Q: The target is a ribosomal subunit interface protein from Leucothrix, or one domain of it: MQTTIHSNDFTLTDALENFIKQQVSQSMAKCSDKIESLKIRLKDVNDPKQVKECSVEVRLAHQAPIVVSKRSDNAYASIREAVSRASRTTLRRVKKRRVKKAGLQL

The starting binder is a nanobody, numbered sequentially along its chain: QVQLQESGGGLVEAGGSLRLSCLGSGLTSRLVLVGWFRQAPGKEREFVASIDWRGGGTNYADSVKGRFTISRDNAKNTVYLQMSSLKPEDTAVYYCAGLSLNLRDVWGQGTQVTVSS

Predicted complex (target, then binder):
């Protein structure tokens, strides 16, 4: 699973990059074998400096990508929330596809 | 405005235990995350563990899961790393790092941990 991080409005230090990658690794563990790549984008979304946005794009083989965004007054919280939502959404899609392949109607 | 200072490093036998401490001073209310990193000779600095400064989230590198435990005592402005079942591969300089609300970081000076076989 390849992860790229883009930041328009934040300095991306080694510590920050490592914290993000570890959060991603832990949150995505159950579906990491289904993911080709992740793209994470960080930005300040307004003036003043109160709202931070994290967008996560999950690319899956032969499927439309999953895109989630979260906003918070705390940039770290926006990252945690976006990655958590992306993990749950990915797992739900993987489970739905497995049910379809098995011939079950749900 | 935030300073971090590590302590508790030293020499320990393989299989042994050691507790590192990270004391924060200054405007610690601005921290959101505190973590430990380590750097062995000739290697890049790597993540070890982190703990939310507000809230209960923890995170660990796979190489230390089940052996290391991170905890905090906000009344003492201190984060701890309890290391157990130490291996020679754990030999490194251990750094405490903190992240603020705007994702700026602060680093301690590091403490040496040496695990003898």
């Amino acid at each position: 699973m390849q992860t790229t991080i883009h930041s328009n409005d934040f300095t991306l230090t080694d510590a920050l990059e490592n914290f993000i990658k570890q959060q991603v690794s832990q949150s995505m563990a159950k579906c990491s074998d289904k993911i080709e790549s992740l793209k994470i984008r960080l930005k300040d979304v307004n003036d003043p400096k109160q709202v931070k946005e994290c967008s996560v794009e999950v690319r899956l083989a032969h499927q439309a990508p999953i895109v989630v965004s979260k906003r918070s007054d705390n940039a770290y919280a926006s990252i945690r929330e976006a990655v958590s939502r992306a993990s749950r959404t990915t797992l739900r899609r993987v489970k739905k596809r497995r049910v379809k392949k098995a011939g079950l109607q749900l | 405005q935030v300073q971090l200072q590590e302590s508790g490093g030293g020499l320990v036998e393989a299989g042994g235990s050691l507790r590192l401490s990270c004391l924060g001073s200054g405007l610690t209310s601005r921290l959101v995350l505190v973590g430990w990193f380590r750097q062995a000779p000739g290697k890049e600095r790597e993540f070890v563990a982190s703990i939310d400064w507000r809230g209960g989230g923890t995170n660990y590198a796979d190489s230390v899961k089940g052996r290391f435990t991170i905890s905090r005592d906000n009344a003492k402005n201190t984060v701890y790393l309890q290391m157990s079942s130490l291996k020679p591969e754990d030999t490194a300089v251990y750094y405490c790092a903190g992240l603020s609300l705007n994702l700026r970081d602060v680093w301690g000076q590091g403490t040496q941990v040496t695990v003898s076989s």

Where does it sit?

A: On a mostly helical patch, where target Ala15, Leu16, Phe19 and Tyr76 offer hydrophobic surface beside polar Thr13, Gln22 and Arg80. Every structure and outcome here is a computed prediction, unverified by measurement.

Q: Could replacing binder Leu103 with Glu boost affinity?

A: No, it likely reduces binding. This CDR3 leucine nestles against target Phe10, Leu16, Ala75 and Tyr76, a pocket that probably disfavors charge in this pose. The variant cannot be placed reliably.

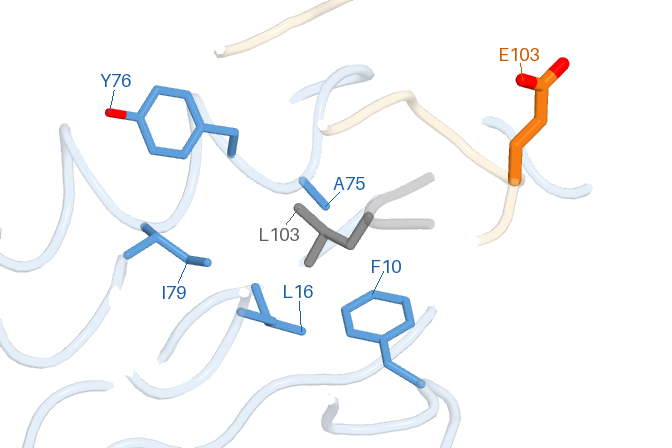
Binder Leu103 to Glu, overlaid on the earlier pose near target Phe10, Leu16 and Tyr76, with the old side chain gray, the new orange and target residues blue. Here and below, any dashes link polar atoms that lie close in one sampled model; the discussion ignores those that don't recur across predictions.

Q: True or false: binder Val32 to Ile, Leu33 to Ile and Leu99 to Pro would together boost affinity.

A: False; predicted affinity goes down. Between them, the original residues cover target Leu16, Phe19 and Tyr76. Proline may distort CDR3, but with no dependable pose, the cause remains open.

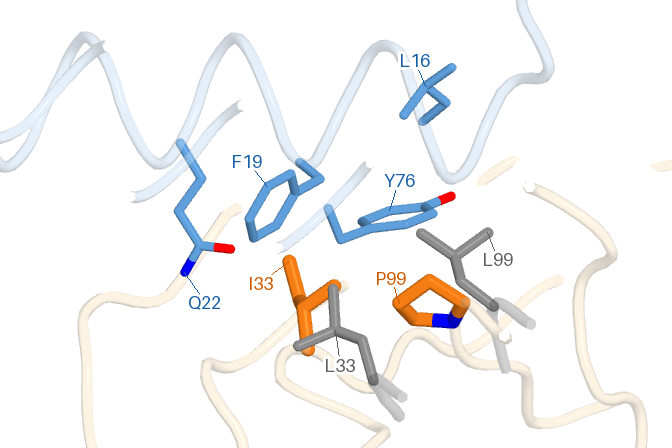
Binder Leu99 to Pro and Leu33 to Ile, near target Leu16, Phe19 and Tyr76.

Q: Should I worry about binder Leu33 to Ile alone?

A: Yes, binding is predicted to worsen. This CDR1 leucine lies against target Phe19 and Tyr76. Isoleucine branches nearer the backbone and may fit those rings less well, though its placement is uncertain.

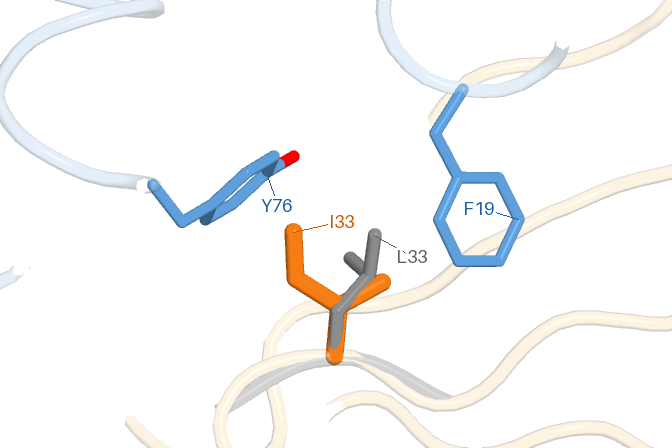
Binder Leu33 to Ile, near target Phe19 and Tyr76.

Q: Will the target be bound less tightly after binder Leu33 to Phe, Leu99 to Pro and Leu101 to Arg?

A: Yes, less tightly, by prediction. The first two leucines share target Phe19, while the third, in CDR3, meets target Asn74. The new contacts are unresolved, and no single replacement can be blamed.

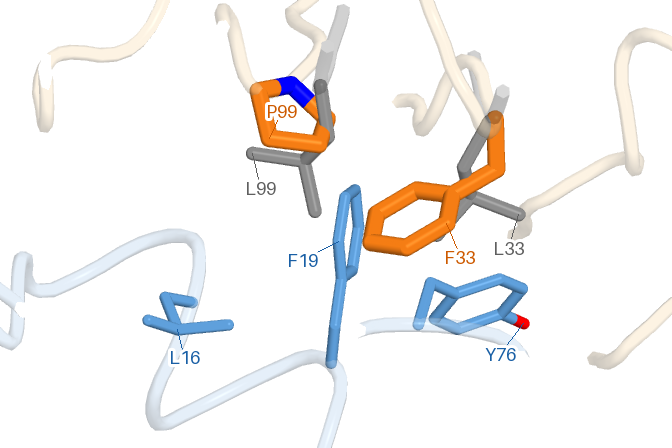
Binder Leu33 to Phe and Leu99 to Pro, near target Leu16, Phe19 and Tyr76.

Q: Tell me whether the binder gains or loses affinity with Val32 to His.

A: It likely loses affinity. This CDR1 valine rests on target Tyr76. A larger, more polar histidine may suit that spot poorly, although no clear pose emerges.

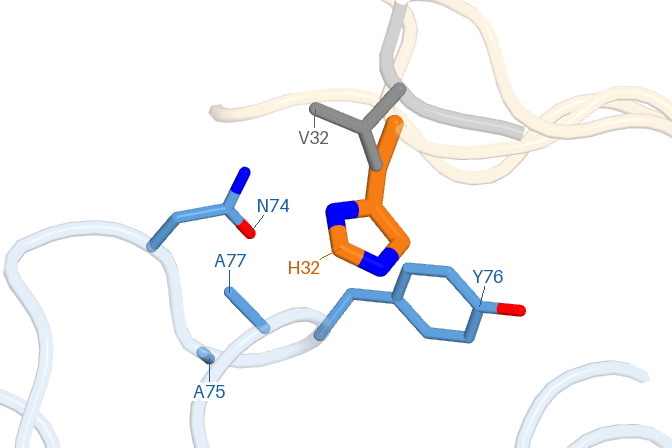
Binder Val32 to His, near target Asn74 and Tyr76.

Q: What does binder Asn59 to Asp do to the strength of the complex?

A: It is predicted to weaken it. This CDR2 asparagine lies against target Gln22 and Gln26, neither of which could balance a new negative charge. That explanation is tentative, since the aspartate's position is unclear.

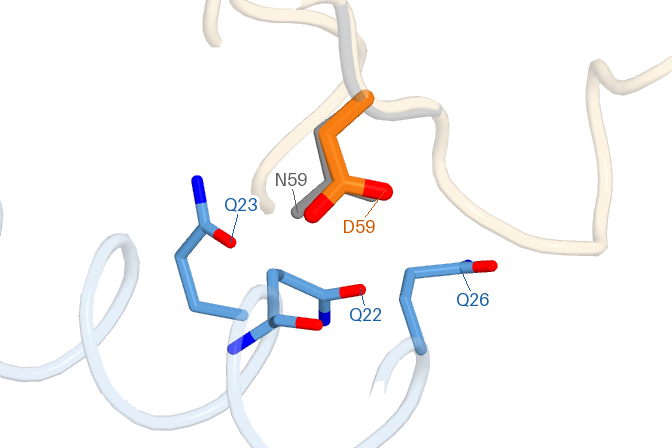
Binder Asn59 to Asp, near target Gln22 and Gln26.

Q: Could binder Leu33 to Phe, Leu101 to Met and Asp105 to Asn boost affinity?

A: No, they likely reduce binding. The leucines touch target Phe19, Tyr76 and Asn74, and the CDR3 aspartate hydrogen-bonds to target Thr13. Without a trustworthy pose, it is unclear which contacts suffer.

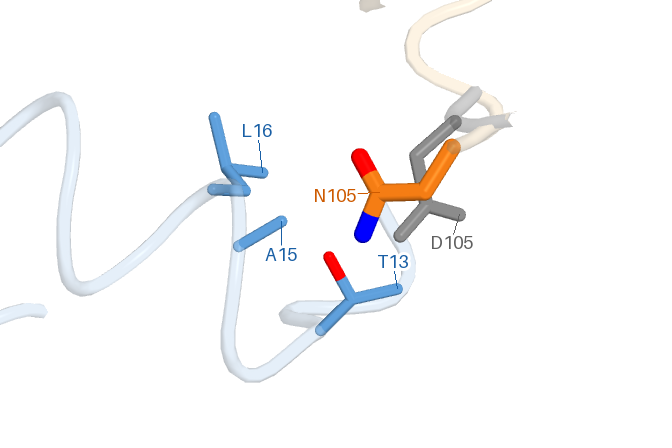
Binder Asp105 to Asn, near target Thr13 and Ala15.

Q: True or false: binder Leu99 to Lys would boost affinity.

A: False; computed affinity falls. The leucine covers target Leu16 and Phe19, where burying a charge is probably costly. Lysine's own contacts remain undetermined.

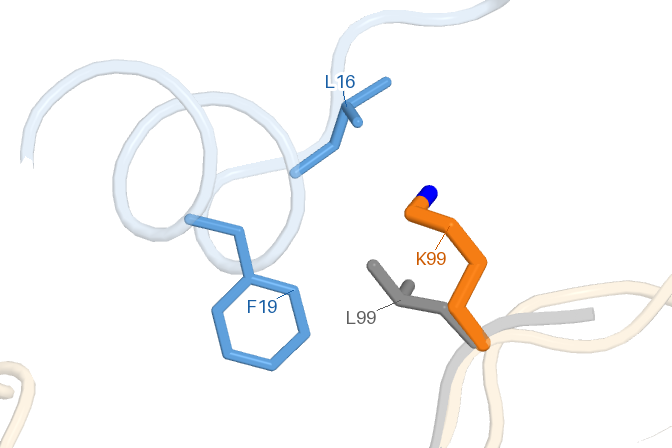
Binder Leu99 to Lys, near target Leu16 and Phe19.

Q: Should I worry about a trial combining binder Gly35 to Gln, Asn59 to Pro and Leu103 to Glu?

A: Yes, binding is predicted to worsen. The CDR1 glycine grazes target Phe19, the asparagine meets target Gln22 and Gln26, and the leucine occupies its hydrophobic pocket. Bulk, backbone restriction or charge could each matter, but no convincing pose distinguishes them.

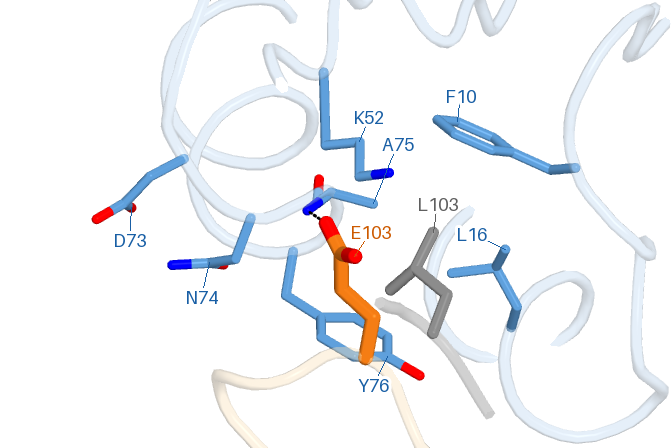
Binder Leu103 to Glu, near target Phe10, Leu16 and Tyr76.

Q: Will the target be bound less tightly after binder Leu99 to Arg?

A: Yes, a looser hold is expected. The new pose is uncertain, but together with lysine, this suggests that target Leu16 and Phe19 prefer a nonpolar neighbor.

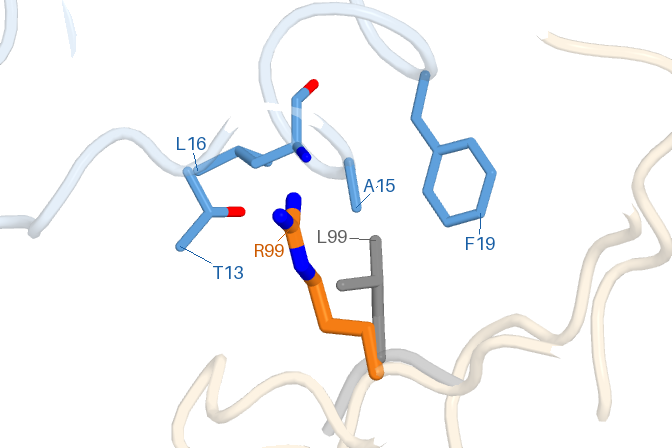
Binder Leu99 to Arg, near target Leu16 and Phe19.

Q: Tell me whether the binder gains or loses affinity with Gly35 to Ile.

A: It loses predicted affinity. Glycine only brushes target Phe19 and may leave room that isoleucine would crowd, though the variant has no reliable placement. The starting sequence remains the working design.

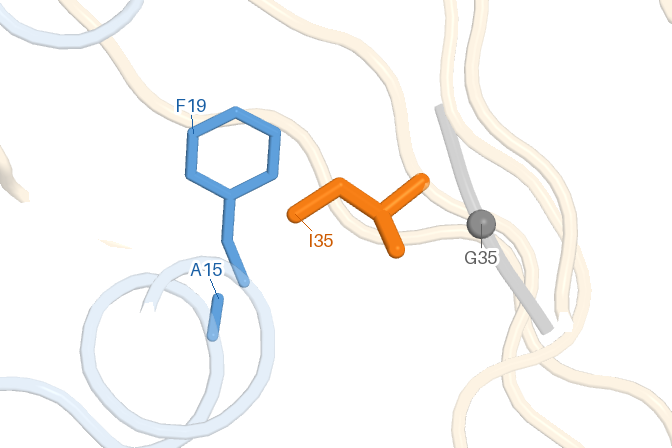
Binder Gly35 to Ile, near target Ala15 and Phe19.

Q: What do binder Leu33 to Trp, Thr58 to Val and Leu103 to Glu do to the complex?

A: They are predicted to strengthen it, and all enter the working design. The pose shifts. Where binder Leu33 meets target Phe19 and Tyr76, tryptophan spreads over Ala15, Asn18 and Phe19 and hydrogen-bonds to Gln22. Its broad ring and NH group plausibly suit this mixed surface, but no trial isolates it.

Binder position 58, in CDR2, makes no lasting contact before or after. Glu103 makes none either, perhaps explaining why its charge is now tolerated. Binder Ser50 and Asp52 gain hydrogen bonds to target Gln22 and Tyr76 respectively, while framework Phe37 and Phe47 leave target Phe19.

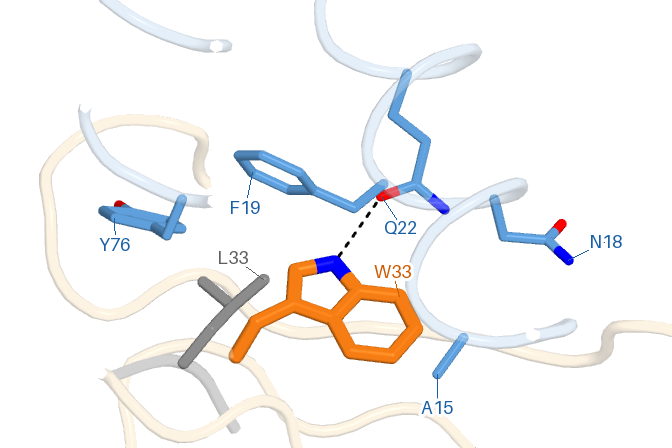
Binder Leu33 to Trp, near target Ala15, Asn18, Phe19 and Gln22.

Q: Could binder Asp105 to Glu boost affinity?

A: Yes, it likely boosts binding, and it is kept. Glutamate preserves the hydrogen bond to target Thr13 but loses contact with Ala15. Its extra length may let the binder settle differently: the backbone of binder Gly57 now hydrogen-bonds to target Gln22, and binder Leu99 reaches target Tyr76. Against that, binder Asp52 leaves target Tyr76, binder Phe37 leaves target Asn18, and binder Arg54 approaches the similarly charged target Arg80.

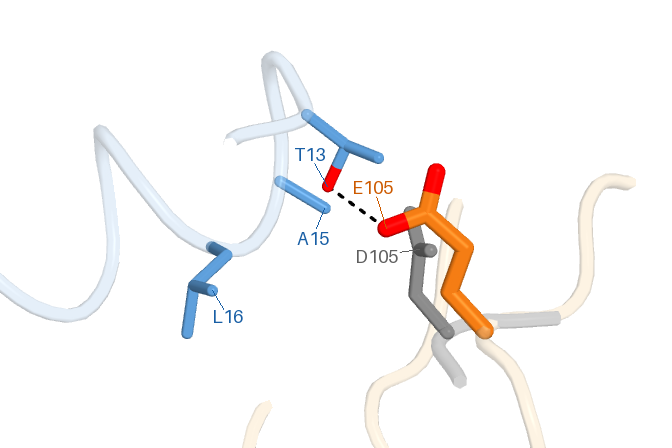
Binder Asp105 to Glu, near target Thr13 and Ala15.

Q: True or false: binder Gly57 to Val would boost affinity.

A: False; predicted affinity drops sharply. This CDR2 position loses its backbone hydrogen bond to target Gln22, and valine merely skims target Gln26. Glycine probably permits a backbone shape or close approach that valine cannot.

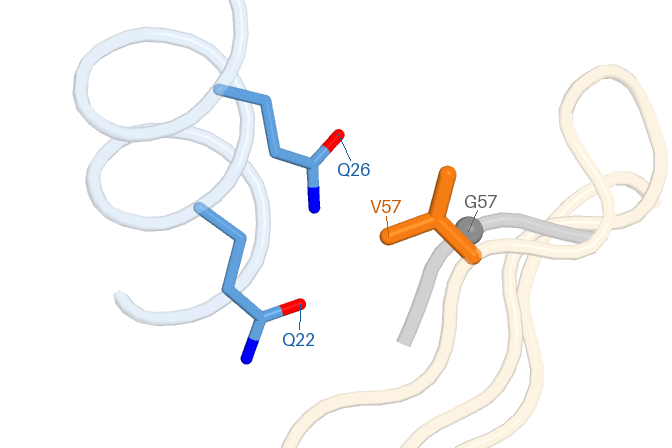
Binder Gly57 to Val, near target Gln22 and Gln26.

Q: Should I worry about binder Ser50 to Tyr, Ser100 to Trp and Glu105 to Leu?

A: Yes, binding is predicted to worsen greatly. Binder Ser50, in CDR2, hydrogen-bonds to target Gln22, Ser100 in CDR3 grazes target Tyr76, and Glu105 hydrogen-bonds to target Thr13. Leucine's side chain cannot make that bond, and the rings may crowd the interface, but the pose is unresolved and the effects are inseparable.

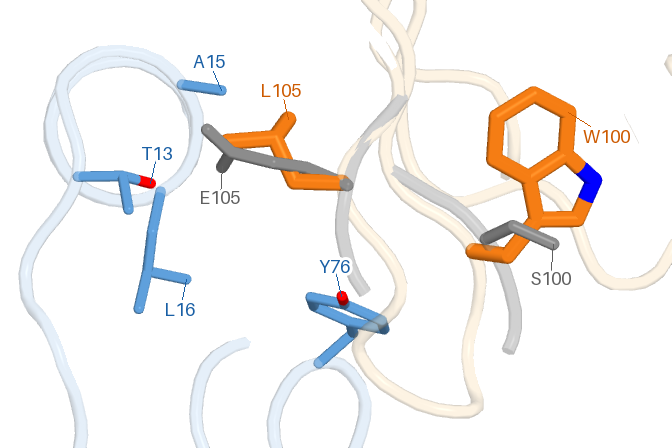
Binder Glu105 to Leu and Ser100 to Trp, near target Thr13 and Tyr76.

Q: Will the target be bound less tightly after binder Gly55 to Thr?

A: No, more tightly, by prediction, so it joins the working design. This CDR2 glycine has no consistent contact, and threonine only brushes target Gln26 and Arg80. The benefit may be indirect, as binder Val32 now rests on target Phe19 and binder Arg54 on target Arg80.

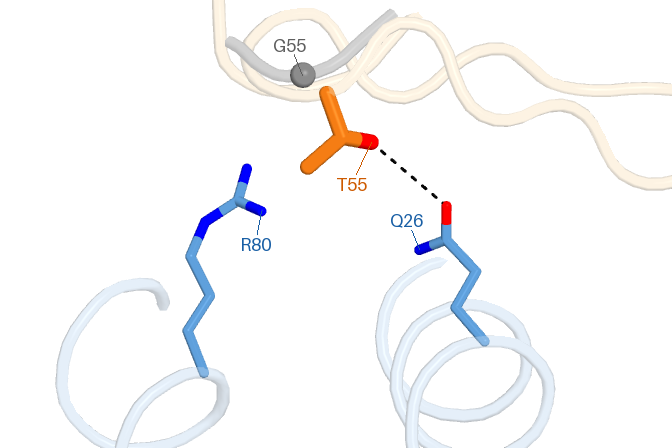
Binder Gly55 to Thr, near target Gln26 and Arg80.

Q: Tell me whether the binder gains or loses affinity with Arg54 to Gln.

A: Neither; predicted affinity is about level, so this CDR2 arginine stays. Glutamine still lies against target Arg80 and swaps a like-charge pairing for a hydrogen bond. The contacts do not explain why that brings no gain.

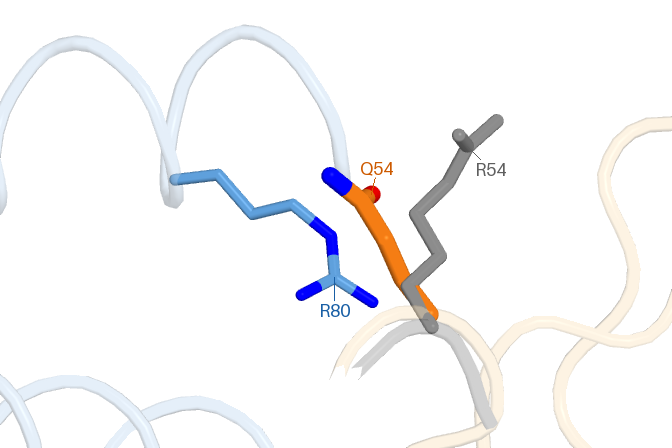
Binder Arg54 to Gln, near target Arg80.

Q: Which design is best overall?

A: The one carrying Leu33 to Trp, Gly55 to Thr, Thr58 to Val, Leu103 to Glu and Asp105 to Glu, predicted to bind far better than the start: QVQLQESGGGLVEAGGSLRLSCLGSGLTSRLVWVGWFRQAPGKEREFVASIDWRTGGVNYADSVKGRFTISRDNAKNTVYLQMSSLKPEDTAVYYCAGLSLNEREVWGQGTQVTVSS

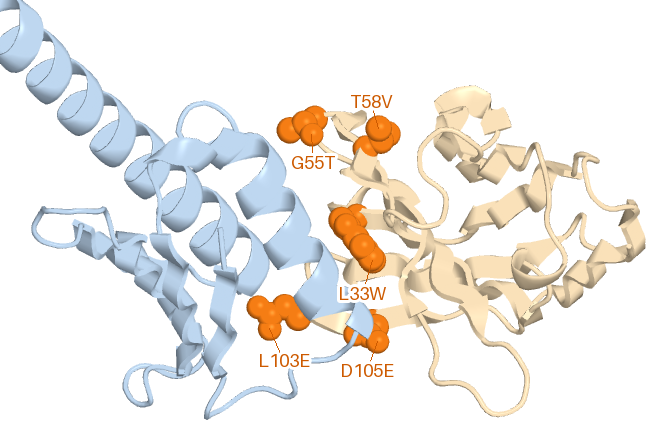
The final complex, target pale blue and binder pale orange, with side chains that differ from the start as orange spheres.

Q: What does this target want from a binder?

A: The predictions favor hydrophobic cover over target Ala15, Phe19 and Tyr76, supplied in the confidently modelled final interface by binder Val32, Trp33, Phe37 and Leu99.

Around that core, they favor polar partners. Binder Trp33, the small Ser50 and the Gly57 backbone hydrogen-bond to target Gln22, and glutamate outperforms aspartate at binder position 105, beside target Thr13. Binder Asp52 and Arg45 form salt bridges with target Arg80 and Asp14 respectively, and threonine is preferred to glycine at binder position 55.

In the binder, they disfavor positive charge at 99, branched side chains replacing Gly35 or Gly57, histidine at 32, isoleucine at 33 and aspartate at 59, though most of these are tried only in the starting design. Context matters: binder Glu103 is unfavorable alone, yet in the final pose it hydrogen-bonds to the backbone of target Ala75.